# A helical minibinder on the surface of a YfiR family protein

The binder covered a largely helical surface of a YfiR family protein from Desulfovibrio aminophilus, where leucine and aromatic side chains lay among arginines and a lysine, with strand and loop residues at the margins. The binder had 65 residues in three helices, the second of which made most of the starting contacts. All structures and changes in binding described here were computed, with nothing measured in the laboratory.

Target sequence: MGFLNKARALLPLVILAVCLWPGAREARGGAELAASGDQLCALFVTRIVKYVSWPASIQGGSGTPVAVAATDARAIRPHFAAVPPPPEILLEQWPAPGCRILLLNGTPPREAAAIIERLKDSPVLTIGYGLEQRPSGLMVNLRESDGRLSLEINPRAALRAGITISSRLLQLARILDDAE

Starting binder: MFKGLANLTPEKKYMGLKFELRYDYDLAMEKAKNEEEKKEIEKIFSKLYDLLYEAYQEWKKEEEQ

A model of the two together, with the target as the first chain:
């Protein structure tokens, strides 16, 4: 019986219908918050989990929430709450021991570099968003340019920490190397 | 539901919805039991990508006004 699989295949159609609803467009047409891209950031961080493998010792079981720490959790928390599971996210303010993901959102360049240096090769997926400068060793960066948000990935930096990133995600990203 | 994207610029909204479609597509393909289901998934999502592109063009036209 493939009914549940076919019902899930129709989920994107429901998403499109909601976004094309006239009231939703008009209600949001003048509002400001869209300029930040925080909503899109929370979406990407949540969905990226499917494409990332951590070492088995810290991967966690199926269905367990994913621990995410953010350098400014207050600024991003409402946007994470708006992203439908799966997966469930546990968002905490950095520092947070045992997080699988660290979001460096709007972090000053010196502070971001210091945090990544302290992590060294710890198996924590580092994701930058709203950074003035991309620090060396950052694994994933969400760059906003020309009204768009793009994905930049350094898979070697992730691999040094024991983290593997799926080719399905790498296909959507600009691949970085340590010299960049 | 996908309420968090409603007040983004057309470009960001398109990118977010396109990424979500890719996510749902990959999830559906993982759960597909045979090649027949994979072909069905491909047909459905191909149409959804086309519809999303058309919606994006309309959002851009509305913003230009």
């Amino acid at each position: 019986m493939g009914f549940l699989n076919k019902a899930r295949a129709l989920l994107p159609l429901v998403i499109l219908a909601v976004c094309l609803w006239p009231g939703a467009r008009e209600a949001r047409g003048g509002a400001e918050l869209a300029a930040s891209g925080d909503q899109l950031c929370a979406l990407f961080v949540t969905r990226i989990v499917k494409y990332v493998s951590w070492p088995a010792s810290i991967q966690g079981g199926s269905g367990t929430p994913v621990a995410v720490a953010a350098t400014d959790a207050r600024a991003i928390r409402p946007h994470f709450a708006a992203v439908p599971p799966p997966p469930e996210i546990l968002l905490e303010q950095w520092p947070a021991p045992g997080c699988r993901i660290l979001l460096l959102n709007g972090t000053p360049p010196r502070e971001a570099a210091a945090i990544i240096e302290r992590l060294k090769d710890s198996p924590v997926l580092t994701i930058g968003y709203g950074l003035e400068q991309r620090p060396s060793g950052l694994m994933v960066n969400l760059r906003e340019s020309d009204g768009r948000l793009s994905l930049e990935i350094n898979p070697r930096a992730a691999l040094r920490a024991g983290i593997t990133i799926s080719s399905r995600l790498l296909q959507l990203a600009r691949i970085l190397d340590d010299a960049e | 539901m996908f309420k968090g994207l409603a007040n983004l610029t057309p470009e960001k909204k398109y990118m977010g919805l396109k990424f979500e479609l890719r996510y749902d597509y990959d999830l559906a393909m993982e759960k597909a039991k045979n090649e027949e289901e994979k072909k069905e998934i491909e047909k459905i999502f191909s149409k959804l990508y086309d519809l999303l592109y058309e919606a994006y063009q309309e959002w851009k036209k509305e913003e230009e006004q």

Each candidate was made from the incumbent, the best design up to that point, and compared with it.

## The central helix and its neighbours

The first candidate, with proline in place of Ala6 and alanine in place of Leu17, looked like a downgrade in predicted binding. Binder Ala6 had no stable target contact, and Leu17 only grazed the target's Ile15. The candidate could not be placed confidently on the target. Proline may have disturbed the first helix, or alanine may have weakened the binder's own packing.

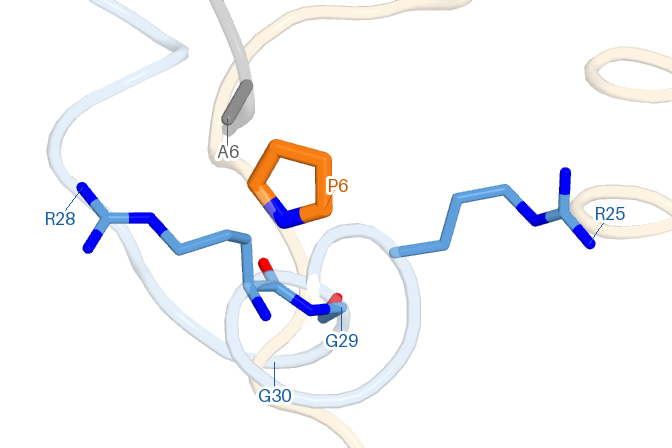
Proline in place of Ala6, overlaid on the earlier pose near target Arg25, Arg28, Gly29 and Gly30, with the old side chain gray, the new one orange and target residues blue. The close-ups each come from a single predicted structure, whose polar contacts are dashed; the discussion ignores those that don't recur across predictions.

With methionine in place of both Phe19 and Arg22, the binder's predicted hold on the target was far stronger. Arg22 had sat close to the like charge of target Arg168, whereas Met22 packed against Tyr51, Arg168 and Leu172. Met19 kept the phenylalanine's contacts with target Phe44, Arg47 and Leu169, but not Leu172. Elsewhere, binder Gly4 lost a backbone hydrogen bond to Gln39, and binder Met15 left Leu149. Exchanging repulsion for nonpolar packing was a plausible source of the gain, although neither mutation was tested alone. This candidate became the incumbent.

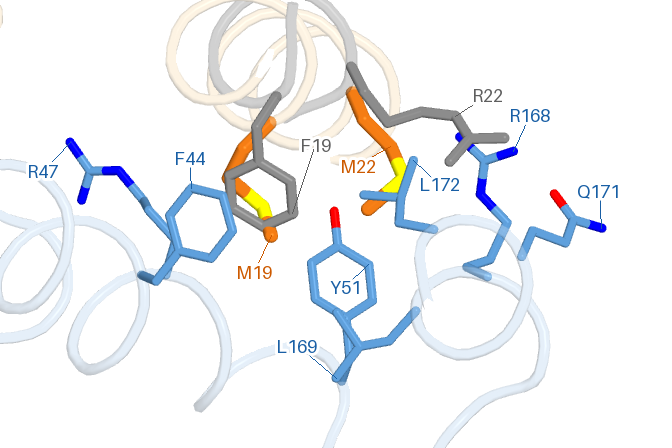
Methionine in place of Phe19 and Arg22, with target Phe44, Arg47, Tyr51, Arg168, Leu169 and Leu172.

Next to the incumbent, a candidate with leucine in place of Ala28 and glutamine in place of Glu63 was predicted to bind about equally well. In a shifted pose, Leu28 reached target Phe3, which alanine had not, while position 63 stayed clear of the target. The added contact brought no evident benefit, and neither mutation was kept.

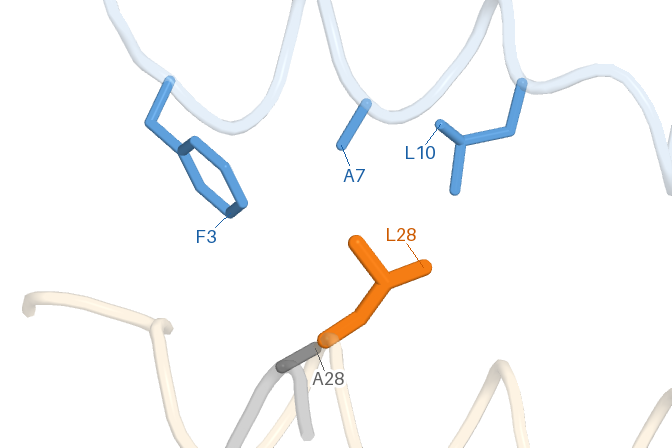
Leucine in place of Ala28, with target Phe3, Ala7 and Leu10.

Serine in place of Lys3, together with phenylalanine in place of Tyr23, pushed predicted binding sharply downward. Binder Lys3 had no steady contact, but Tyr23 had lain against target Arg47, Lys50 and Tyr51 and hydrogen-bonded to the backbone of Pro86. No reliable pose emerged. Phenylalanine lacks the hydroxyl needed for that bond, making it the likelier cause, though the serine could not be excluded.

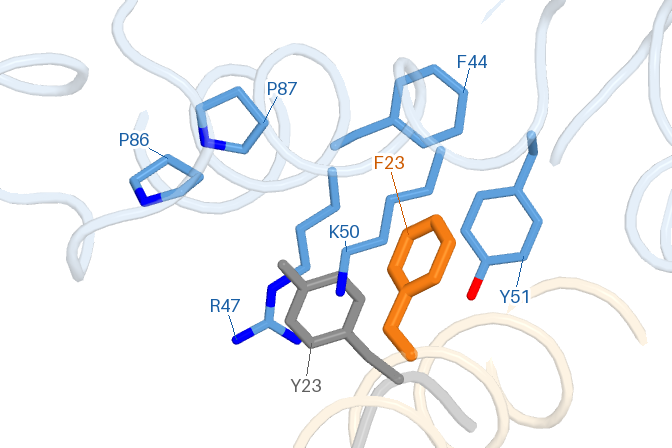
Phenylalanine in place of Tyr23, with target Arg47, Lys50, Tyr51 and Pro86.

Alanine in place of Ile44 appeared to make little difference to computed binding. Neither side chain at this third-helix position held a lasting contact with the target. The pose moved and binder Met19 picked up target Leu172, but the incumbent stood.

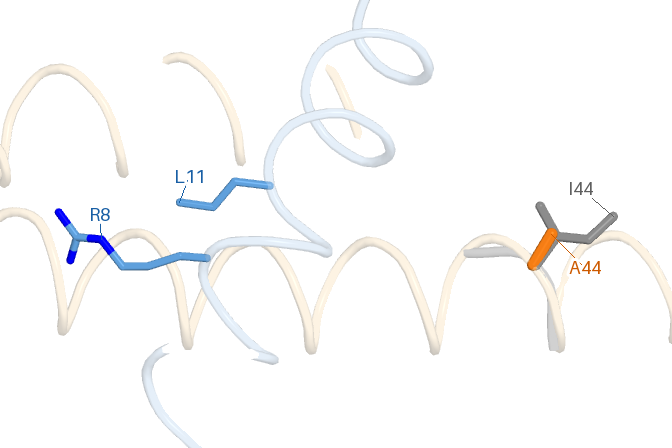
Alanine in place of Ile44, with target Arg8 and Leu11.

## The charged rim and the third helix

With tyrosine in place of Glu20 and leucine in place of Met22, the modelled grip on the target was far weaker. Binder Glu20 had packed against target Leu43 and Arg47 and formed a salt bridge with the latter, while Met22 had covered Tyr51, Arg168 and Leu172. The candidate's position was uncertain. Tyrosine could not supply the charge pair, and branched leucine may have fitted less well than flexible methionine.

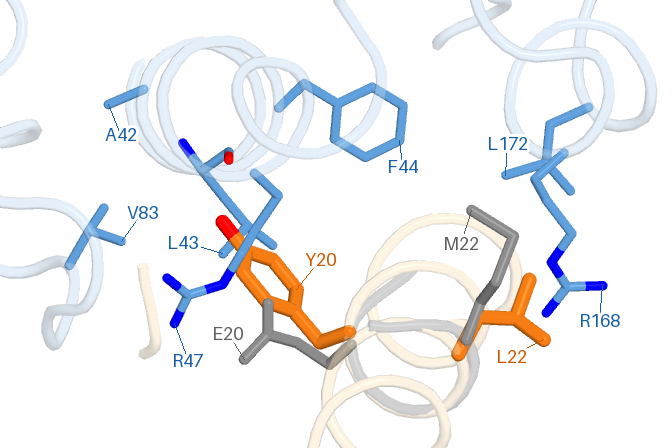
Tyrosine in place of Glu20 and leucine in place of Met22, overlaid on the earlier pose with target Leu43, Arg47, Arg168 and Leu172.

Compared with the incumbent, the candidate carrying tryptophan in place of Leu52 was expected to bind far worse. Neither residue made steady target contact, yet the pose shifted. Binder Lys12 left target Gly147 and binder Tyr23 left Tyr51, while binder Lys18 and Met19 gained Leu172. These contacts did not clearly explain so large a loss; the bulky ring may have disturbed the packing of the binder's helices.

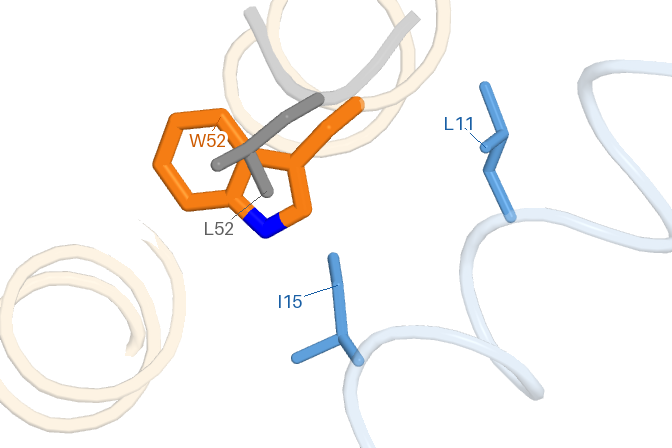
Tryptophan in place of Leu52, with the old binder overlaid on the new pose near target Leu11 and Ile15.

Lysine in place of Glu11, with tyrosine in place of Asp26, drove predicted binding steeply down. Binder Glu11 had rested on target Arg148, and Asp26 had made a hydrogen bond to Tyr51 and a salt bridge to Arg168. The prediction settled on no trustworthy arrangement. Either mutation could have been responsible, since one put a positive charge by an arginine and the other removed an arginine's acidic partner.

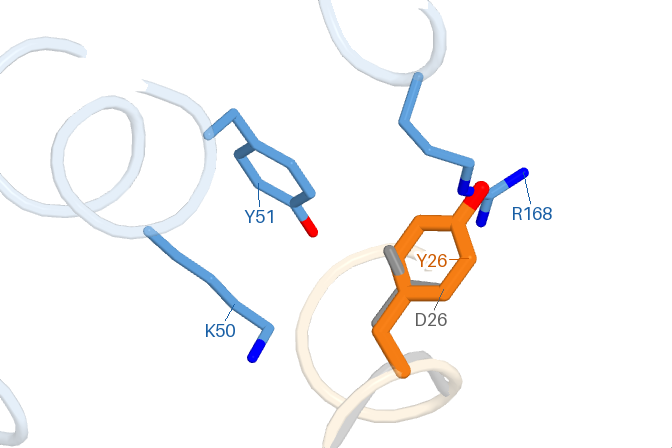
Tyrosine in place of Asp26, overlaid on the earlier pose with target Lys50, Tyr51 and Arg168.

Tryptophan in place of both Pro10 and Glu30 looked, by computation, like a major downgrade. Binder Pro10, at the start of the second helix, had no regular target contact, whereas Glu30 had formed a salt bridge with target Lys50. The complex could not be modelled with confidence. Loss of that bridge was one possible cause, and added bulk at either position was another.

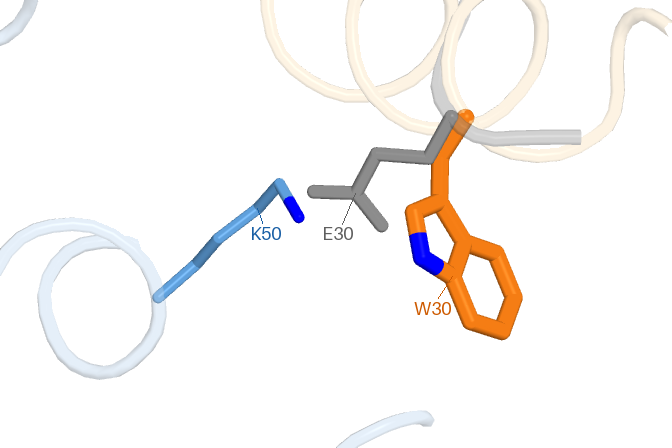
Tryptophan in place of Glu30, overlaid on the earlier pose with target Lys50.

## The strand edge and the aromatic patch

With glutamine in place of Glu11, the binder's predicted hold was stronger. The pose shifted, and Gln11 kept the packing against target Arg148 while adding a hydrogen bond to the backbone of Leu149, in a strand. Unlike glutamate, its neutral amide can donate as well as accept hydrogen bonds, which may have suited that backbone. This single mutation was carried into the new incumbent.

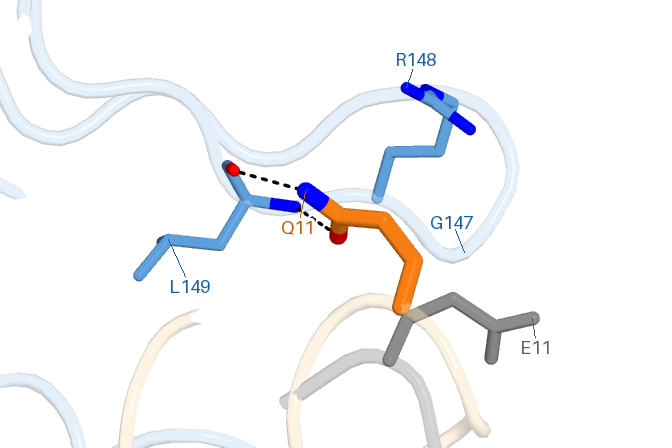
Glutamine in place of Glu11, with target Gly147, Arg148 and Leu149.

Set against that incumbent, a candidate with leucine in place of Met1 and isoleucine in place of Leu17 was computed to bind about as well. Binder position 1 had no persistent contact in either design, and position 17 moved from target Leu20 to Trp21 as the pose changed. One nonpolar contact apparently stood in for another, and the mutations were dropped.

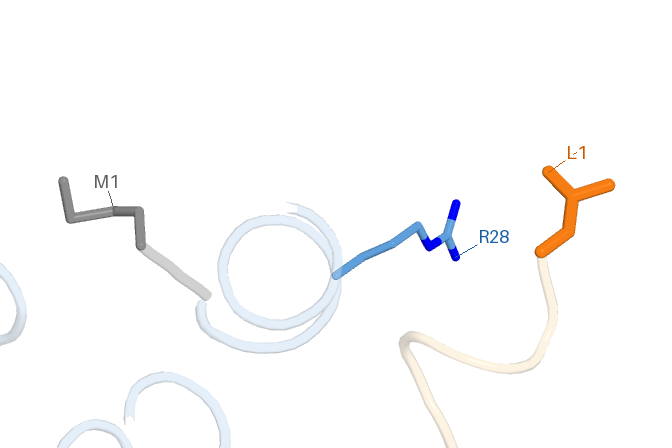
Leucine in place of Met1, with the old binder overlaid on the new pose near target Arg28.

Alanine in place of Asp26, combined with glutamine in place of Ala55, sent predicted binding far lower. No confident placement was found. Binder Ala55 had made no steady contact, but Asp26 had packed against and hydrogen-bonded to target Tyr51 while pairing with Arg168. Both small and large replacements for this aspartate had now accompanied heavy losses, suggesting that its carboxylate mattered, although each came with a second mutation.

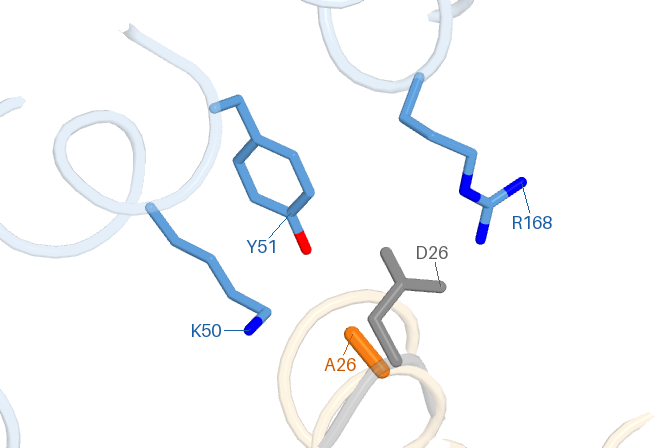
Alanine in place of Asp26, overlaid on the earlier pose with target Lys50, Tyr51 and Arg168.

Arginine in place of Met19 registered as a severe downgrade in modelled binding. In the incumbent, Met19 lay against target Phe44, Arg47 and Tyr51; with arginine there was no dependable pose. The mutation stood alone, and the likely explanation was a positive charge forced into an aromatic, largely nonpolar site beside Arg47.

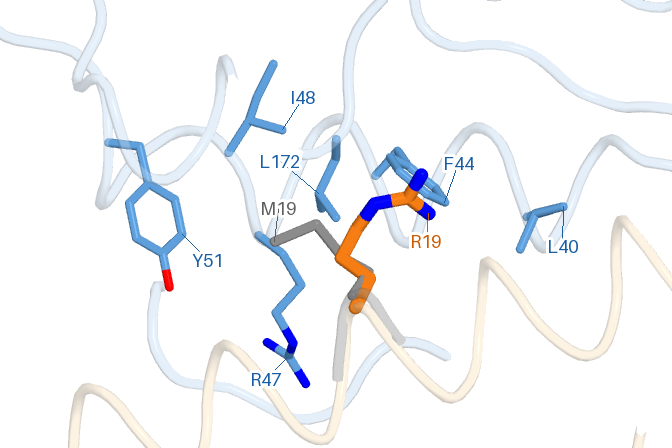
Arginine in place of Met19, overlaid on the earlier pose with target Phe44, Arg47, Tyr51 and Leu172.

With glutamate in place of Gly4 and phenylalanine in place of Met19, the expected hold on the target was weaker. Glu4 touched target Ala34, where glycine had no steady partner, and Phe19 added Leu169 and Leu172 to the methionine's contacts. The pose shifted, and binder Asp26 also packed against Lys50. More contact therefore did not mean a better prediction. The rigid ring may have fitted less well, but its effect could not be separated from that of Glu4.

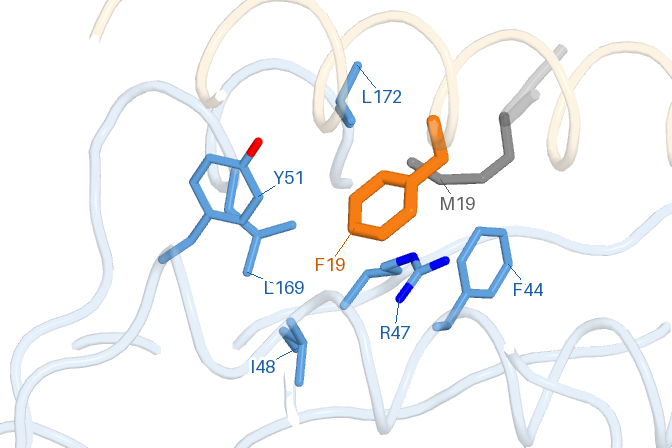
Phenylalanine in place of Met19, with target Phe44, Arg47, Tyr51, Leu169 and Leu172.

Relative to the incumbent, a candidate with aspartate in place of Tyr23 and tryptophan in place of Phe45 was predicted to bind much worse. Binder Tyr23 had packed against target Arg47, Lys50 and Tyr51 and bonded to the Pro86 backbone, while binder Phe45 had touched Leu10. The resulting pose was unreliable. Aspartate, despite the nearby positive charges, probably lacked the tyrosine's reach and surface, though the larger ring at position 45 may also have contributed.

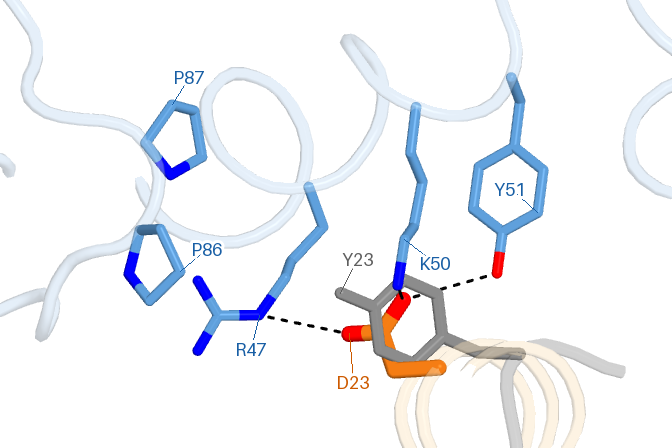
Aspartate in place of Tyr23, overlaid on the earlier pose with target Arg47, Lys50, Tyr51 and Pro86.

Proline in place of Thr9, together with methionine in place of Lys12, pushed predicted binding upward. In a shifted pose, Pro9 still packed against target Gly147 but lacked the threonine's hydrogen bond to its backbone. Met12 gave up the lysine's salt bridge with target Glu144, kept its packing against Leu40, Glu144 and Arg148, and also reached Gly147 and Leu149. Nonpolar packing and a stiffer binder loop may have outweighed the lost polar bonds, although the two effects were not separated. Both mutations were kept.

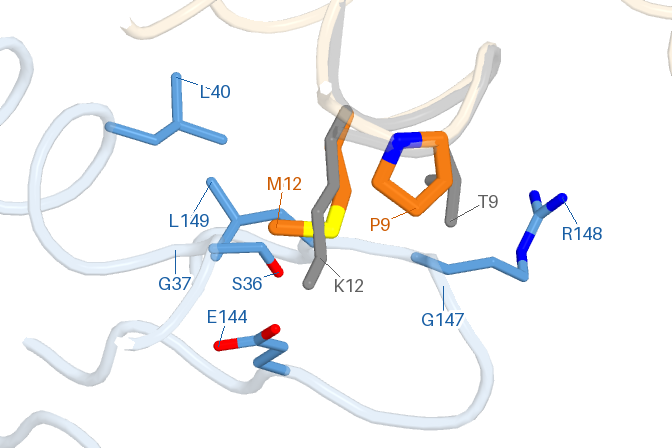
Methionine in place of Lys12 and proline in place of Thr9, with target Leu40, Glu144, Gly147, Arg148 and Leu149.

## The complete interface

That last incumbent was the best design overall. It differed from the start at Pro9, Gln11, Met12, Met19 and Met22, had a confidently modelled interface, and was predicted to bind far better than the starting binder.

Final binder: MFKGLANLPPQMKYMGLKMELMYDYDLAMEKAKNEEEKKEIEKIFSKLYDLLYEAYQEWKKEEEQ

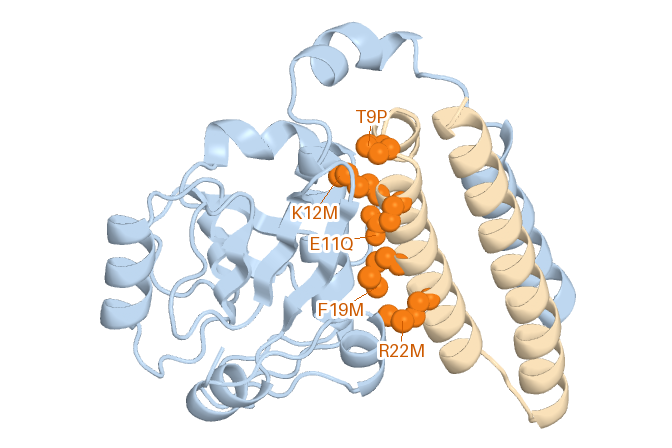
The whole final complex, with the target pale blue, the binder pale orange and the side chains that differ from the start as orange spheres.

The predictions favored a second helix with flexible nonpolar side chains at its centre: methionine at binder position 19 against target Phe44, Arg47 and Tyr51, and at position 22 against Tyr51, Arg168 and Leu172. Around them, the favored designs retained Tyr23, with both its ring and its bond to the target's Pro86 backbone, and the acidic Glu20, Asp26 and Glu30, paired with target Arg47, Arg168 and Lys50 respectively. Evidence for these residues came from paired mutations, so their individual weights remained uncertain.

At the strand edge, the predictions favored glutamine at binder position 11, bonded to the target's Leu149 backbone, and the combination of Pro9 and Met12 near target Gly147. They argued against arginine at binder position 19, probably against positive charge at position 22, and against tryptophan at position 52, even though it lay outside the interface. Extra contacts gave little reason to expect stronger binding unless the side chain also suited the charge and shape of its site.